Biochemist: How does a binder grip a site where acidic loops, which are costly to strip of water, flank strands bearing nonpolar side chains? The target is pyrimidine (deoxy)nucleoside triphosphate pyrophosphohydrolase from Halolamina, and the binder is a nanobody, numbered sequentially rather than by an antibody scheme.

Target: MSRQFAVTQKAVLFGPERRLLLLENEAGVWELPGGQLHTGEQPVPGLQRAIRETTGLDASVDGPILNSAWEIDEGGAFAAVYRARSPTEQATLAGDHVRAVWLAPDEALERDLNSTQKRAIELAGDS

Starting nanobody: QVQLQESGGGLVQAGGSLRLSCTTSGFTFSDGALSWFRQAPGEEREFVGAIIPKYNGTYYADSVKGRFTISRDNAKNTFYLQMNSLKTEDTAVYYCAAAGLSSRRIRRPESYDYWGQGTQVTVSS

The two are predicted to dock like this:
Amino acid sequence: MSRQFAVTQKAVLFGPERRLLLLENEAGVWELPGGQLHTGEQPVPGLQRAIRETTGLDASVDGPILNSAWEIDEGGAFAAVYRARSPTEQATLAGDHVRAVWLAPDEALERDLNSTQKRAIELAGDS
Amino acid sequence: QVQLQESGGGLVQAGGSLRLSCTTSGFTFSDGALSWFRQAPGEEREFVGAIIPKYNGTYYADSVKGRFTISRDNAKNTFYLQMNSLKTEDTAVYYCAAAGLSSRRIRRPESYDYWGQGTQVTVSS
């Protein structure tokens, strides 16, 4: 019996003012922008599509920062986090996100993010 | 049939530690949440923390952040609340709870469909 991973891609997405984007979903959880990779997509185009679909932003992806995998009840989840840039902070939310905020990295780290996302923000801020 | 059973409560001195367990059965929630709440006498139920497997995330009330840790052992169908640096104001009945829908506000008791019976934690000075 084979177990498979759902693949999620996220971005530490910087705007022109060196702030990064966080989104609040309907569950009241803050997270980095992104979404699931679809079959037939390459990683960078898939991440750019997910960011555009959820925020309306056109992101330039600079490269991967880290990845993580974990078990869920019916299989696994895999997340890859990238550093990315947006030419603007003018986001238009769609889907299941209810708020967007642009924060300096140290302010973003104060939000209740999972450890993988916090580590990615730390690493992206070091460069 | 979802069932939740807490254990590990008891009497502990301030500054001490205690680990609560919540054994789950019949719970298969790919996009659900598992949480701890607590209730002191005369108070409303207070969110303590949650784990959301889909997000690989743990989330905490400000009053316990840095002192309490939630973890899960899928092989044992159990999730835990490790409580360190306990204070007298942590005295309460602790409940575990589960919700099958991840889109609900996780900090609100009304979002949870299933509840355990509760276990008493008493922190003495």

Structural biologist: All the structures and binding outcomes here are computed, not measured. Initially, the nanobody's CDR1 meets target Asp73, CDR2 lies against target Val29, Trp70 and Asn114, and CDR3 arginines form salt bridges with target Glu24 and Asp112.

Biochemist: What happens with Gly57→His + Arg104→Tyr, in CDR2 and CDR3?

Structural biologist: The pair is expected to hurt badly. Originally Gly57 only grazes target Asn114, and Arg104 skims target Glu26 and Ala27. The mutant cannot be placed reliably, so crowding or lost positive charge is only a guess at the cause. The start remains our working design.

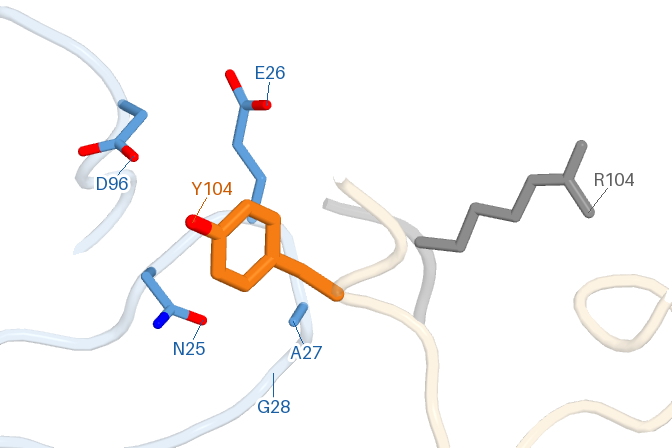
Arg104→Tyr is overlaid on the earlier pose near target Glu26 and Ala27, with the old side chain gray, the new one orange and target residues blue. Throughout, dashed lines are the polar contacts of just the one model drawn; the description keeps to bonds found in a majority of the models.

Biochemist: And Tyr55→Ser + Ser102→Arg, in the same loops?

Structural biologist: Predicted binding is essentially unchanged, so neither is kept. Ser55 retains the backbone hydrogen bond to target Asn114 but loses tyrosine's bond to target Asn25 and its packing against Val29. Binder Tyr60 also releases target Asp112. Arg102 finds no lasting partner, whereas serine brushed target Ala27. The contacts don't explain why these losses cost so little.

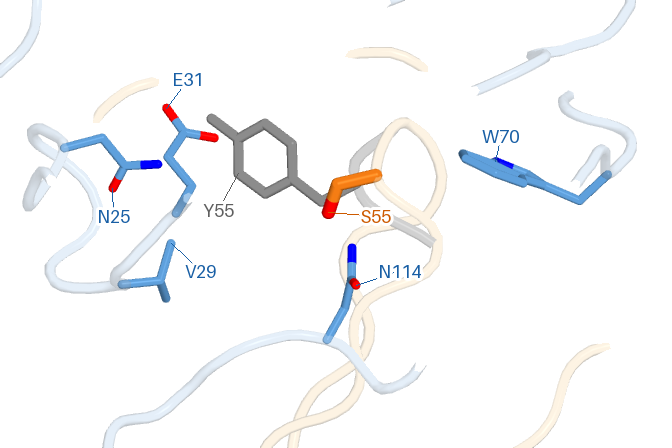
Tyr55→Ser is shown with target Asn25, Val29 and Asn114.

Biochemist: What about Asn56→Glu in CDR2 + Ser103→Gly in CDR3?

Structural biologist: The calculation disfavors it. Asn56 rests against target Trp70, and Ser103 lightly touches target Glu26 and Ala27, but the mutant has no trustworthy pose to compare. Glycine might loosen the loop. We stay with the start.

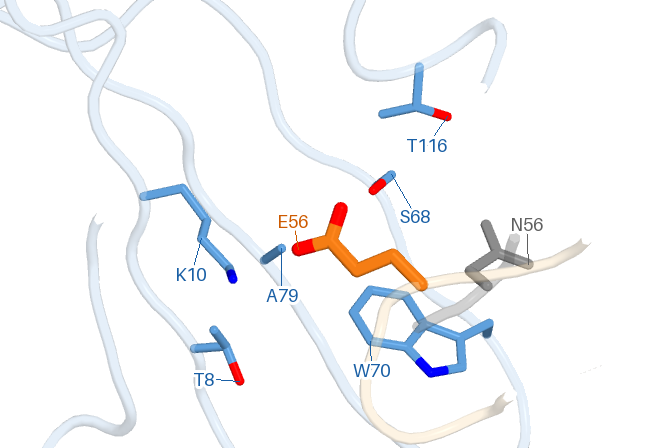
Asn56→Glu is shown with target Ser68, Trp70 and Thr116.

Biochemist: How does Gly57→Asn + Ser102→Tyr fare?

Structural biologist: It is predicted to diminish binding sharply, and is dropped. The original residues only skim target Asn114 and Ala27, and no dependable arrangement emerges for their replacements. Both mutants that replace Gly57 do very poorly, hinting that a side chain fits badly there, though neither changes it alone.

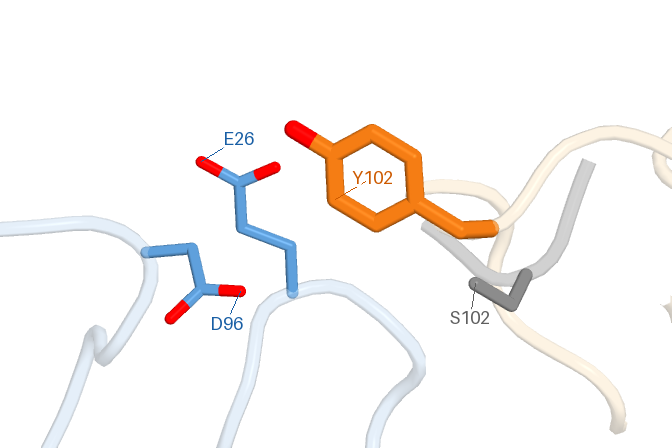
Ser102→Tyr is overlaid on the earlier pose near target Glu26 and Asp96.

Biochemist: Take Ser102→Arg + Ile106→Tyr, both in CDR3.

Structural biologist: This is predicted to boost binding and becomes the working design. Tyr106 keeps isoleucine's main-chain hydrogen bond with target Ala27 and adds packing against target Gly28 and Val29. A flat ring plausibly suits the backbone that a glycine leaves exposed. Arg102 again has no stable contact, though its charge may complement the acidic surface. Elsewhere, binder Ser103 settles against target Glu26, while the nanobody's framework Arg72 loses its salt bridge to target Asp73.

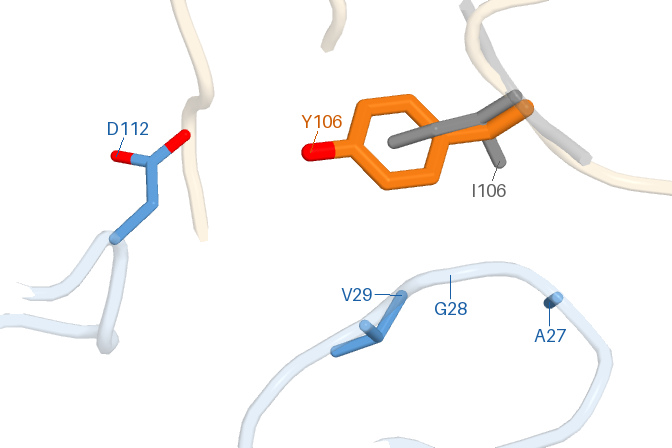
Ile106→Tyr is shown with target Ala27, Gly28 and Val29.

Biochemist: From there, what does Ser30→Asp in CDR1 + Asn56→Glu do?

Structural biologist: It is expected to hurt, so we leave it. Ser30 scarcely reaches target Asp73 and Glu74; aspartate bonds to the latter's backbone but brings negative charge near both. Glu56 stays against target Trp70 and adds hydrogen bonds to target Ser68 and Thr116, and binder Arg72 regains its salt bridge. Repulsion may outweigh those gains.

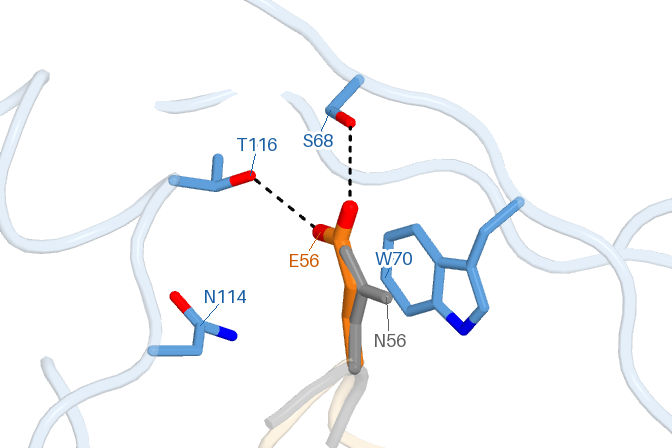
Asn56→Glu is shown among target Ser68, Trp70, Asn114 and Thr116.

Biochemist: And Ser30→Asp + Tyr106→Ile?

Structural biologist: That is also disfavored by the calculation and set aside. Asp30 packs along target Ile72, Asp73 and Glu74 and bonds to the backbone there, but again sits near like charges. Ile106 keeps the main-chain bond while giving up packing against target Gly28 and Val29. Either change could be responsible, and recovering binder Arg72's bridge does not compensate.

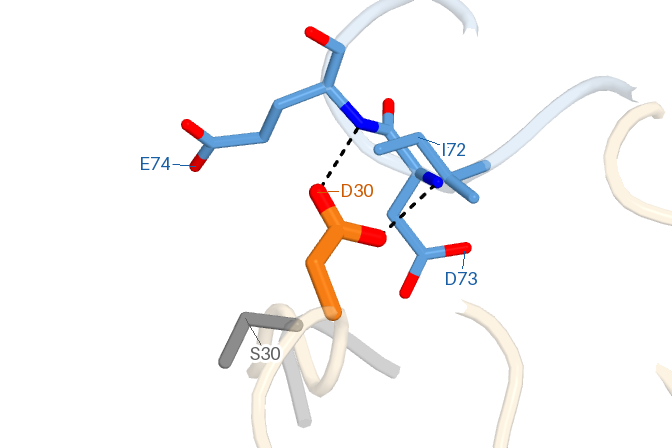
Ser30→Asp is shown beside target Ile72, Asp73 and Glu74.

Biochemist: What about Ser30→Gly + Asn56→Asp?

Structural biologist: The calculation favors it, and both mutations join the working design. In place of serine's glancing contact, Gly30 makes a backbone hydrogen bond to target Asp73, perhaps because glycine can adopt angles that strain other residues. Asp56 leans on target Trp70 as asparagine did. Their contributions cannot be separated here.

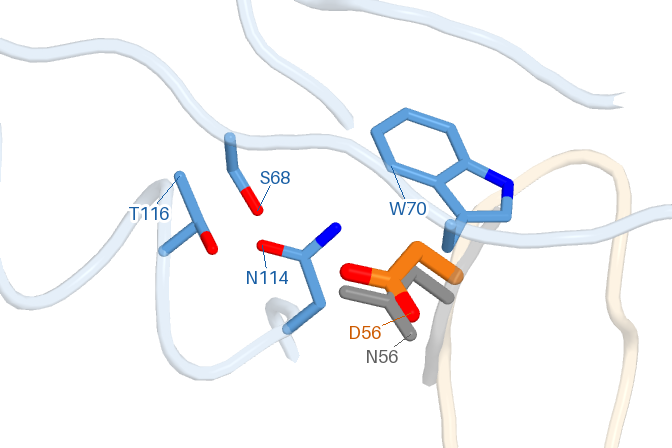
Asn56→Asp is shown with target Trp70 and Asn114.

Biochemist: In CDR3, how about Leu101→Ile + Ser103→Arg?

Structural biologist: It is expected to make little difference, and the working design stands. Ile101 packs against target Ala27, which leucine only grazed. Arg103 merely brushes target Glu26, where serine both packed and hydrogen-bonded. Gain and loss may cancel, and opposite charges evidently don't guarantee a salt bridge.

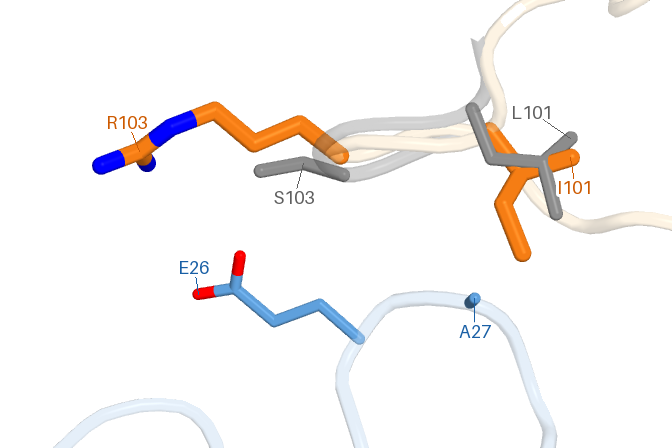
Leu101→Ile + Ser103→Arg is shown with target Glu26 and Ala27.

Biochemist: What comes of Tyr55→Leu + Ser103→Tyr?

Structural biologist: It is strongly disfavored by the calculation and discarded. Leucine cannot supply tyrosine's hydrogen bond to target Asn25, and a bulky ring may not fit serine's place against target Glu26. Without a credible pose, both explanations are tentative, especially as an earlier mutant tolerates losing Tyr55.

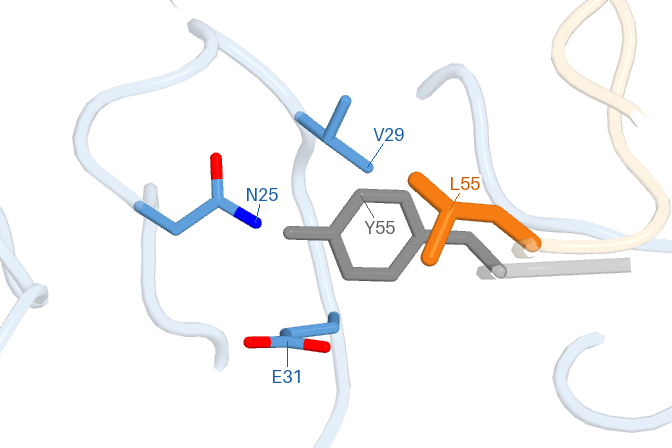
Tyr55→Leu is shown with target Asn25, Val29 and Glu31.

Biochemist: And Asp56→Asn + Ser103→Val?

Structural biologist: Together they are predicted to diminish binding, so neither stays. Position 56 still meets target Trp70, but valine lacks the hydroxyl for serine's bond to target Glu26 and hardly touches it. Binder Arg105 trades packing against target Ala27 for main-chain bonds to that residue and Glu26. The removed charge at 56 or the shifted CDR3 contacts could matter.

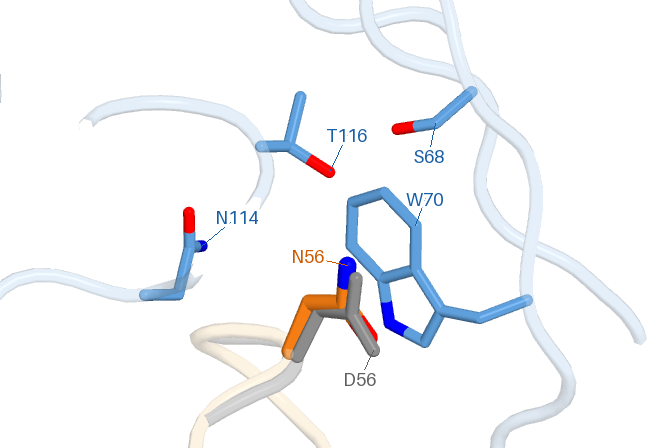
Asp56→Asn is shown near target Trp70 and Thr116.

Biochemist: Consider Gly30→Tyr + Tyr59→Leu, in CDR1 and CDR2.

Structural biologist: This mutant is expected to hurt severely and is not kept. Position 30 and neighboring Phe29 both lose their backbone bonds to target Asp73, suggesting that the ring displaces CDR1. Leu59 lies against target Gly28 and Val29, whereas tyrosine met target Asp112. Binder Tyr55 loses its bond to target Asn25, and binder Ser103 its packing. A new salt bridge from binder Arg104 to target Glu26 does not offset all this.

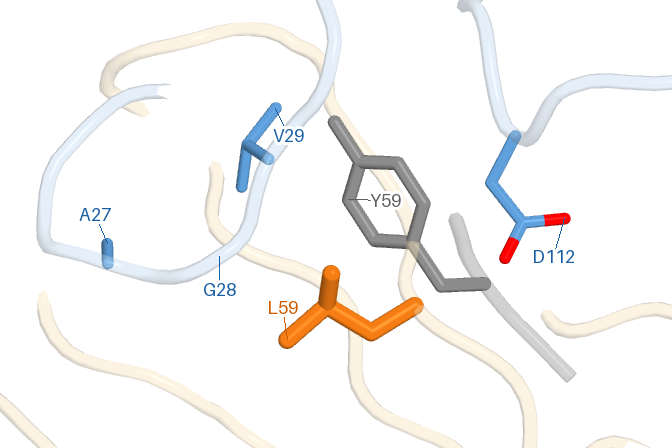
Tyr59→Leu is shown with target Gly28, Val29 and Asp112.

Biochemist: How does Ala99→Gly + Ser103→Arg do, within CDR3?

Structural biologist: It is expected to help and becomes the working design, though the contacts explain little. Neither alanine nor glycine at 99 steadily touches the target, and Arg103 again gives up serine's bond to target Glu26. Binder Pro53 gains packing against target Ile72, while binder Arg105 approaches a like charge, target Arg99. Since Arg103 is neutral when paired with Ile101, Gly99 may act indirectly, letting the loops settle differently.

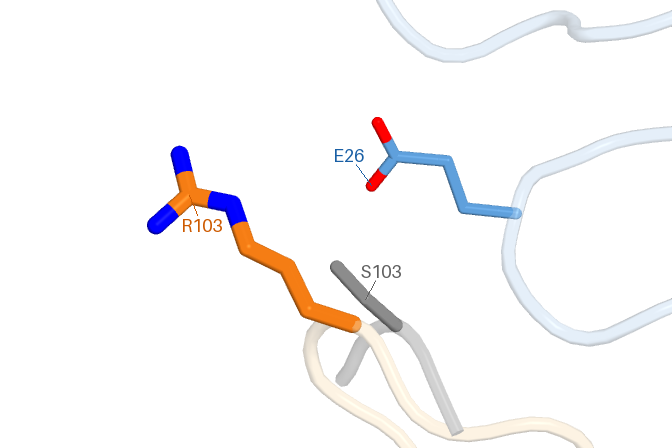
Ser103→Arg is shown beside target Glu26.

Biochemist: What about Thr28→Asn + Pro53→Met, in CDR1 and CDR2?

Structural biologist: The calculation disfavors the pair, so threonine and proline stay. Asn28 only skims target Asp73, where threonine packed. Met53 preserves the backbone bond to target Trp70 but loses contact with target Ile72. Proline's compact, rigid ring may fit there better than a flexible chain.

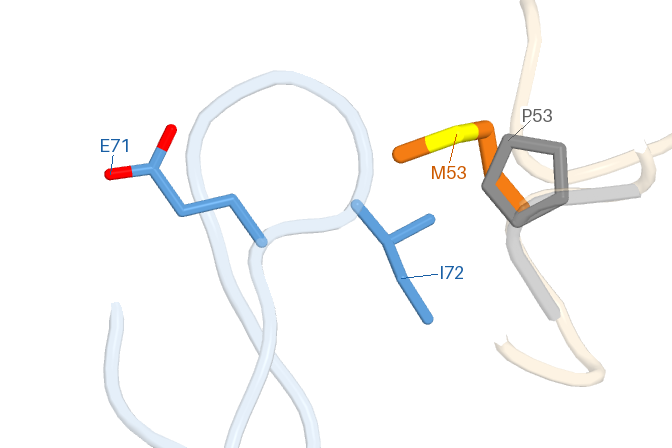
Pro53→Met is shown with target Glu71 and Ile72.

Biochemist: And Arg103→Ser + Tyr106→Ile?

Structural biologist: That is predicted to diminish binding greatly, leaving the working design unchanged. Either residue at 103 only grazes target Glu26 here. Ile106 holds the main-chain bond but loses the ring's packing against target Gly28 and Val29. Binder Pro53, Leu101 and Arg105 also lose packing, although binder Arg72 gains a bond to target Glu71's backbone. Both mutants that remove Tyr106 suffer, which supports its value without isolating it.

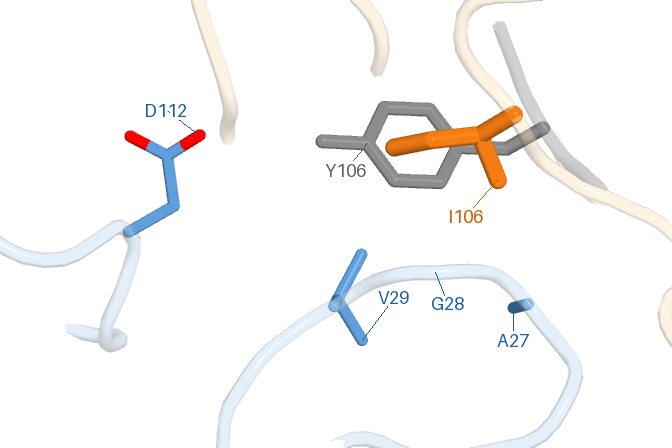
Tyr106→Ile is shown with target Ala27, Gly28 and Val29.

Biochemist: What does Thr28→Tyr + Asp56→Thr give?

Structural biologist: It is expected to hurt greatly and is dropped. Yet Tyr28 still rests against target Asp73, and Thr56 stays on target Trp70 while adding hydrogen bonds to target Asn114. The contacts don't account for this result.

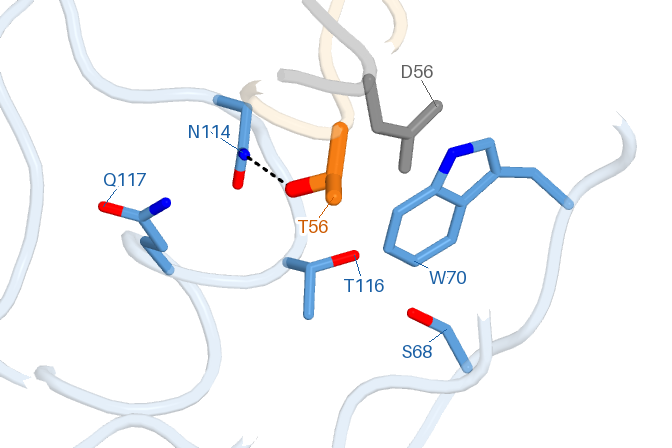
Asp56→Thr is shown with target Trp70, Asn114 and Thr116.

Biochemist: Which design comes out best overall?

Structural biologist: The one carrying Ser30→Gly + Asn56→Asp + Ala99→Gly + Ser102→Arg + Ser103→Arg + Ile106→Tyr. The calculation strongly favors it over the start, and its interface is predicted with confidence.

Final nanobody: QVQLQESGGGLVQAGGSLRLSCTTSGFTFGDGALSWFRQAPGEEREFVGAIIPKYDGTYYADSVKGRFTISRDNAKNTFYLQMNSLKTEDTAVYYCAAGGLRRRRYRRPESYDYWGQGTQVTVSS

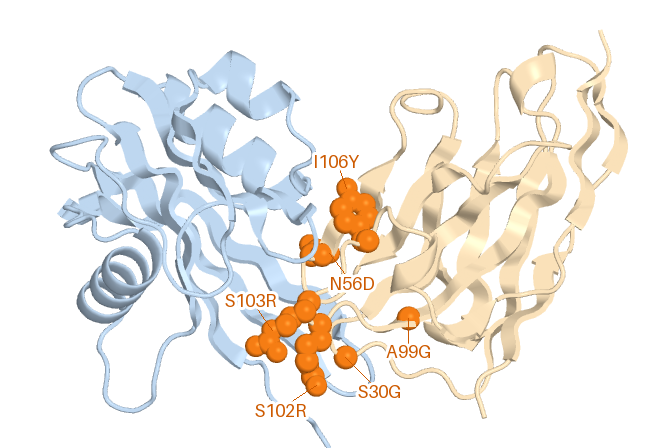
The final complex is shown with the target pale blue, the binder pale orange and side chains that differ from the start as orange spheres.

Biochemist: So what does this target want from a binder?

Structural biologist: The predictions favor meeting target Asp73 with backbone hydrogen bonds from binder Phe29 and a small, flexible Gly30, with Thr28 packed alongside. In CDR2, they favor compact Pro53 against target Ile72, short, acidic Asp56 against target Trp70, and tyrosines at 55 and 59 over target Val29. In CDR3, they favor aromatic Tyr106 across target Gly28 and Val29, flanked by binder Arg105 and Arg107, which pair with target Glu24 and Asp112. Binder Gly99, Arg102 and Arg103 accompany improvements without clear contact roles.

They disfavor mutants with an acidic or bulky residue at binder position 30, a side chain at 57, glutamate or threonine at 56, or loss of the ring at 106, although each lesson rests on paired mutations. Extra hydrogen bonds or salt bridges alone do not ensure better predicted binding.